Minibinder design against an Endozoicomonas glutathione S-transferase family protein

The target was a glutathione S-transferase family protein from Endozoicomonas. Its binding site spanned several loops near the N-terminus and a helical region in the middle of the chain.

Target sequence: MSKLYGVPVSPMARKVLVSLELKGINYEIVPVTPFNKPDDFLNISPLGKIPAWQDQDVTLADSTVICEYLEDRYPDHSLYPPGAADKAKARWIEEYADTIMLPALGSIFFERVAKKMINQPADESKVQDHLEKKLPPIFNYLETLLPDADFLFGADLQLADIALITHFINLAHAGVHVDSTLYPTLAAYVERVFQHPAISHRISEDQKMFGLK

Starting 92-residue minibinder: EKFKFDDDDDDDQNMKIEILLDLLLDELMNYPDDDDDDDDDFVSDDDLDPFLKVMNDDLVEDFLAVLKVNADVNPSVRRVYKFVLRYRDKRR

The binder's first helix initially ran between the target loop carrying P34 and F35 and the target helix carrying F110, while its third helix also covered F35. Nothing was tested experimentally: all structures and binding outcomes were computed. Each round applied two edits to the working design, the best variant up to that point.

Round 1. F3→Y and Y31→Q, both in binder loops, left predicted binding essentially unchanged and were not kept. Tyrosine at position 3 preserved the phenylalanine's packing against target P8, P31 and M209, though not I29. Glutamine at 31 gave up the contact with target P103, suggesting that this contact contributed little.

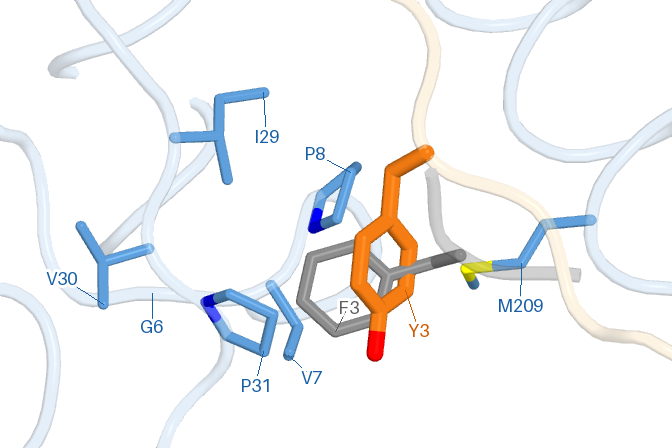
F3→Y near target P8, I29, P31 and M209, with the old side chain in gray, the new one in orange and target residues in blue. These views use one predicted model apiece and draw its polar contacts as dashes; the text goes by what most predictions agree on, which may be fewer bonds.

Round 2. K4→H in the N-terminal loop and I17→F in helix 1 were predicted to impair binding and were discarded. The original residues only grazed target M209 and I118, respectively. The variant could not be placed reliably on the target, so its contacts offered no explanation.

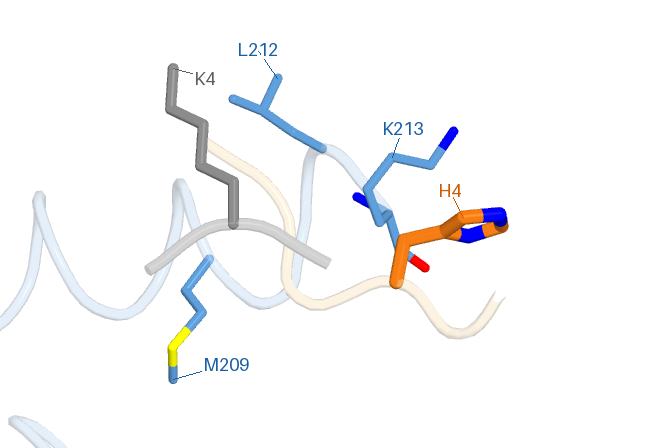
K4→H near target M209, L212 and K213, with the variant overlaid on the earlier design's pose.

Round 3. L23→I and F42→Y were computed to be about neutral, and the working design stood. In helix 1, the β-branched isoleucine met target F109, whereas leucine had met S10 and F110. Loop residue 42 lost its backbone hydrogen bond to target K126. New packing by binder F51 and L59 may have offset the losses.

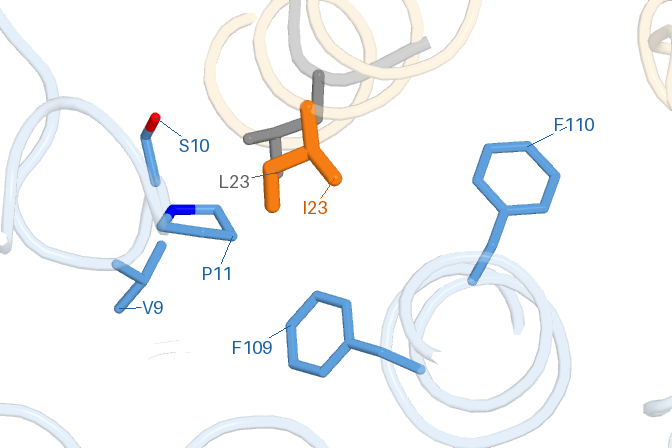
L23→I beside target S10, F109 and F110.

Round 4. With D22→A and V43→I, predicted binding improved, and both edits entered the working design. The helix 1 aspartate had pressed a charge against nonpolar target P34, F35 and I50; alanine instead rested on T33 and P34. Loop residue 43, previously without a stable contact, reached target F110. Either relief of a partly buried charge or added hydrophobic packing could explain the gain.

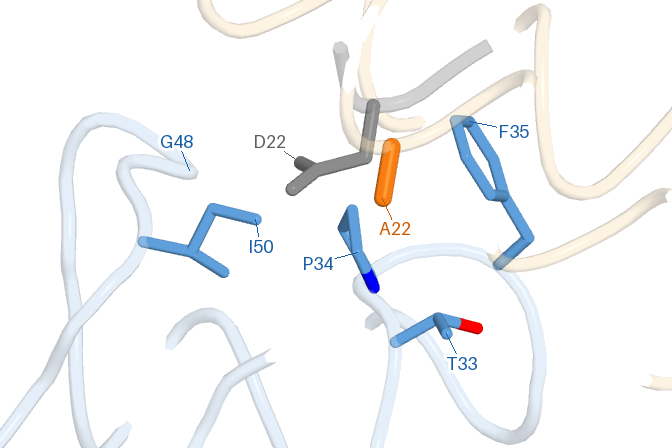
D22→A among target T33, P34, F35 and I50.

Round 5. L25→K and N70→D gave what was expected to be a weaker binder, which was set aside. L25 in helix 1 had lain against target P34, and N70 in helix 3 had hydrogen-bonded to the backbone of target L47. No dependable arrangement emerged for the variant. Plausibly, lysine suited the nonpolar contact poorly, or aspartate could not replace asparagine as a hydrogen-bond donor.

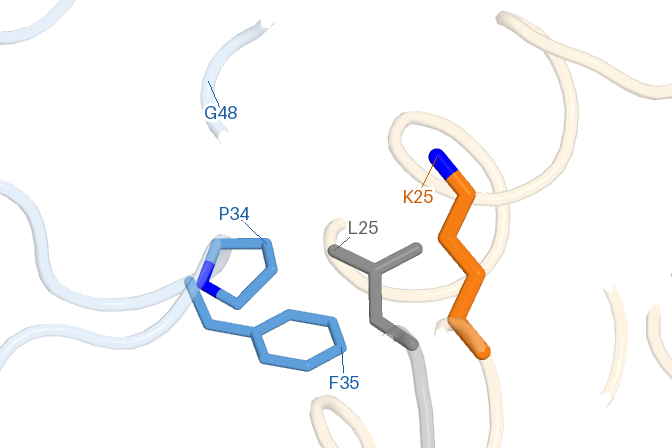
L25→K near target P34, F35 and G48.

Round 6. The helix 1 edits K16→R and M29→L made no appreciable difference to predicted binding and were not adopted. Position 16 still contacted target M117, and position 29 target K49, consistent with swaps that preserved positive charge and hydrophobicity, respectively.

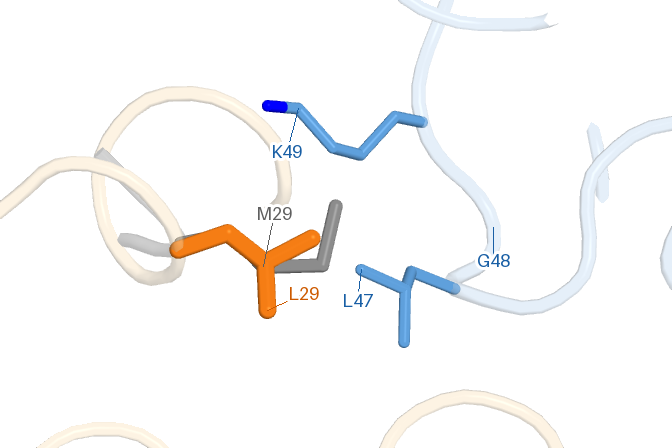
M29→L beside target L47, G48 and K49.

Round 7. L25→S and V66→Y were computed to be unfavorable and were dropped. Both original residues had touched target P34, with V66 in helix 3 also meeting F35. The variant's placement was uncertain, so a cavity left by serine or crowding by tyrosine remained conjecture. As in round 5, the effect of losing L25 was not isolated.

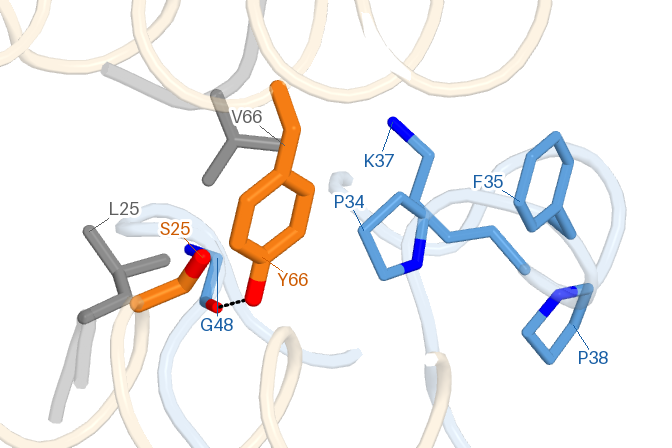
V66→Y and L25→S around target P34, F35 and P38.

Round 8. E27→L and Y31→A were predicted to improve binding greatly, and the variant became the working design. In helix 1, glutamate had contacted target L102; leucine spanned L102, G106 and F110, a nonpolar patch likely to prefer a hydrocarbon side chain to a carboxylate. Alanine at 31 lost the contact with target P103, as glutamine had in round 1. The contacts made leucine a plausible contributor, but the two edits were not separated.

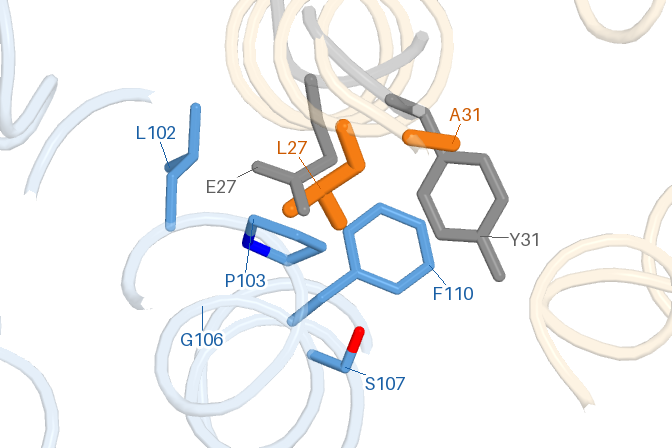
E27→L and Y31→A along target L102, P103, G106 and F110.

Round 9. After A22→V and A65→L, predicted binding stayed level, and both alanines were retained. Valine packed against target T33, F35 and I50, where A22 by then made only marginal contacts. Helix 3 residue 65 stayed on target P38. The extra nonpolar bulk brought no evident benefit.

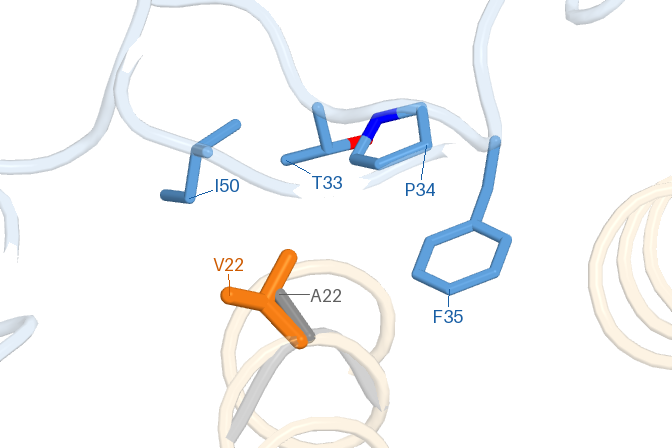
A22→V among target T33, P34, F35 and I50.

Round 10. L20→F and N30→D, both in helix 1, yielded a variant expected to bind about equally well, and it was not carried forward. Phenylalanine met the same target residues as leucine: F110, A114, K115 and I118. Aspartate stayed on target L102 and added a salt bridge to target K49, perhaps offset by the cost of shedding water or by packing lost elsewhere.

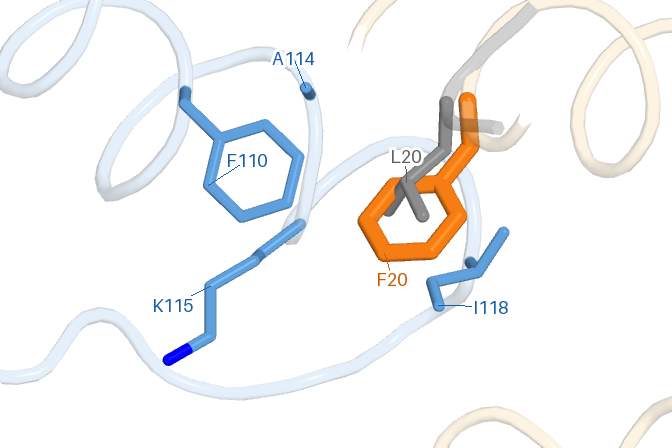
L20→F against target F110, A114, K115 and I118.

Round 11. I17→V and E18→L in helix 1 sharply reduced predicted binding and were rejected. The shorter valine no longer reached target I118. Leucine at 18 still touched target T33 but lacked the glutamate's hydrogen bond to it and its packing against F35. Contacts with both flanks of the site were thus lost, and either edit could have been responsible.

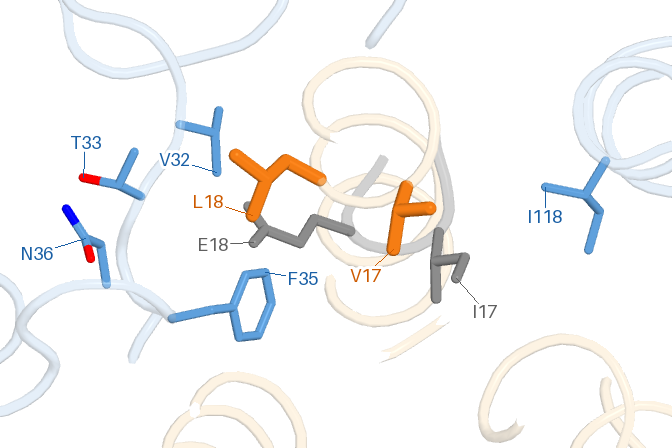
E18→L and I17→V with target T33, F35 and I118.

Round 12. E18→K and F51→I were computed to be favorable and joined the working design. Lysine lay along target T33, F35 and N36, where its long, polar-tipped chain may have suited the mixed surface. It too lacked the hydrogen bond to T33, so that loss alone was unlikely to explain round 11. In helix 2, F51 had packed against target F110, K115 and I118, whereas isoleucine only brushed F110 and I118. Neighboring binder P50, however, gained a backbone hydrogen bond to target Q120, so either edit may have helped.

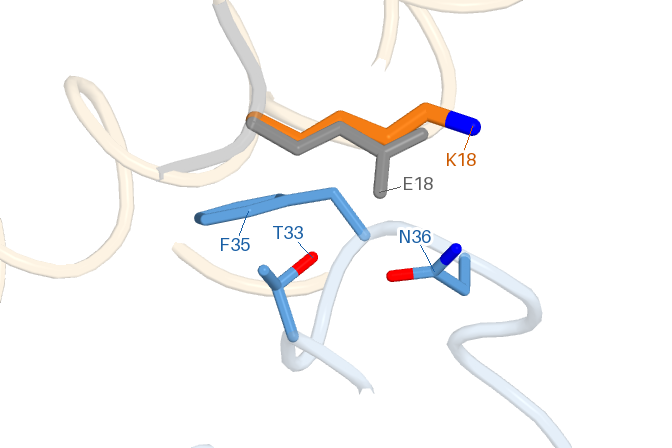
E18→K beside target T33, F35 and N36.

Round 13. K2→P and D26→E left predicted binding much as it was, and neither was kept. Proline in the N-terminal loop removed a faint contact with target I29. In helix 1, aspartate had skimmed several target residues, including S10 and M12; the longer glutamate hydrogen-bonded to S10, without apparent advantage.

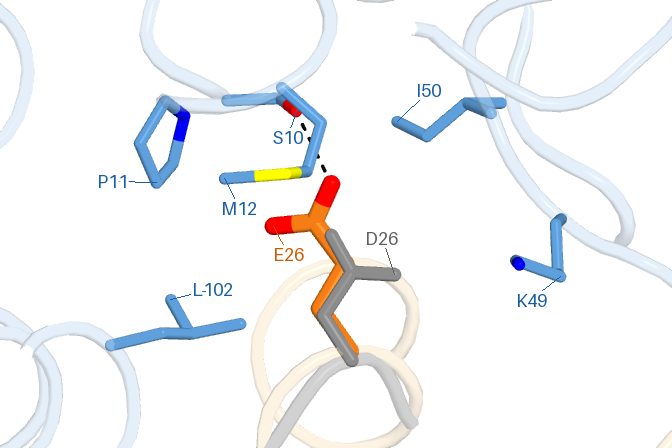
D26→E near target S10, M12, K49, I50 and L102.

Round 14. Pairing I19→V with D26→E was computed to be roughly neutral, so the working design was retained. The smaller valine in helix 1 preserved contacts with target V7 and M117. Glutamate again bonded to target S10 and now also packed against M12, reinforcing the inference that this hydrogen bond added little.

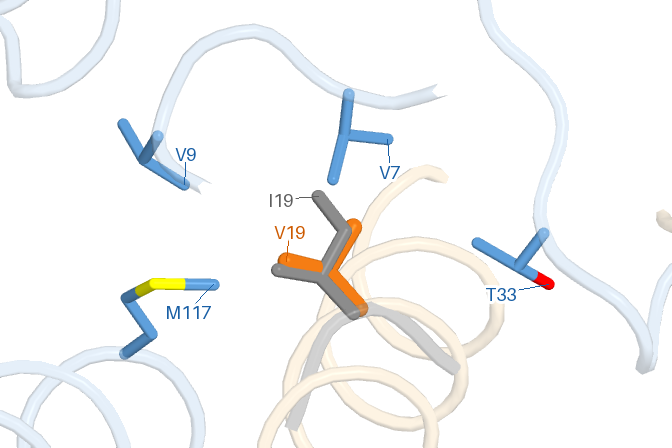
I19→V near target V7, V9, T33 and M117.

Round 15. L20→F and D62→S were predicted to impair binding and were not kept. Phenylalanine again preserved the leucine's contacts. In helix 3, serine maintained the aspartate's contact with target P38 and added packing on F35 and a hydrogen bond to its backbone. However, the binder shifted, and its M15 and K18 lost contact with target T33. Because L20→F had been tolerated in round 10, serine or the combination was the likelier cause, although the working design had since changed.

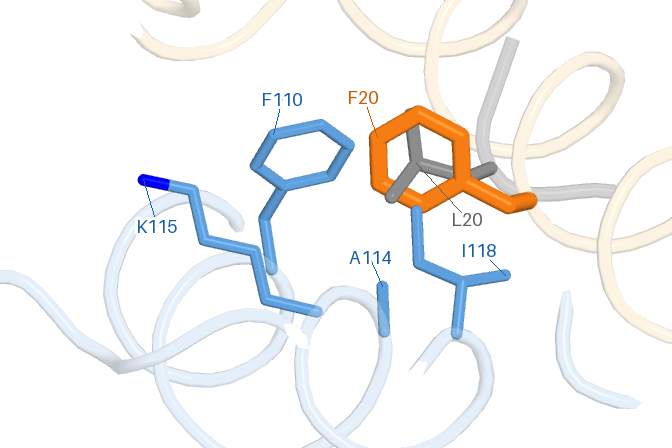
L20→F beside target F110, A114, K115 and I118.

The best design overall came from round 12 and carried E18→K, D22→A, E27→L, Y31→A, V43→I and F51→I. It was expected to be a much stronger binder than the starting design, and its interface was modelled with confidence.

Final sequence: EKFKFDDDDDDDQNMKIKILLALLLDLLMNAPDDDDDDDDDFISDDDLDPILKVMNDDLVEDFLAVLKVNADVNPSVRRVYKFVLRYRDKRR

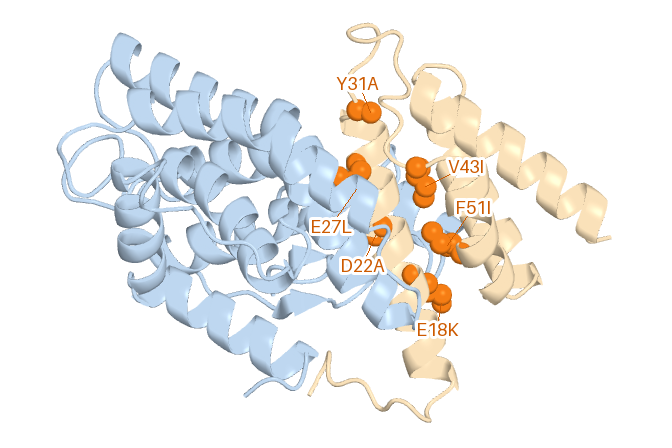
The final complex, with the target in pale blue, the binder in pale orange and side chains that differ from the start as orange spheres.

The predictions favored a largely nonpolar first helix, with binder I17, L20, L23, L24 and L27 covering the target surface from L102 to I118, and loop residues F42 and I43 joining them at target F110. Against the target's T33–P38 loop, they favored a small nonpolar residue at binder position 22, a long, polar-tipped one at 18, and hydrophobic L21, F63 and V66. At the edges were an aromatic residue at binder position 3 and hydrogen bonds from binder P50 and N70.

With the caveat that edits came in pairs, the predictions argued against acidic residues at binder positions 22 and 27, polar residues at 25, leucine at 18, and the replacements tried for I17, D62, V66 and N70. An added hydrogen bond or salt bridge did not reliably improve predicted binding; the largest gain accompanied replacing a charge with leucine against a nonpolar patch of the target.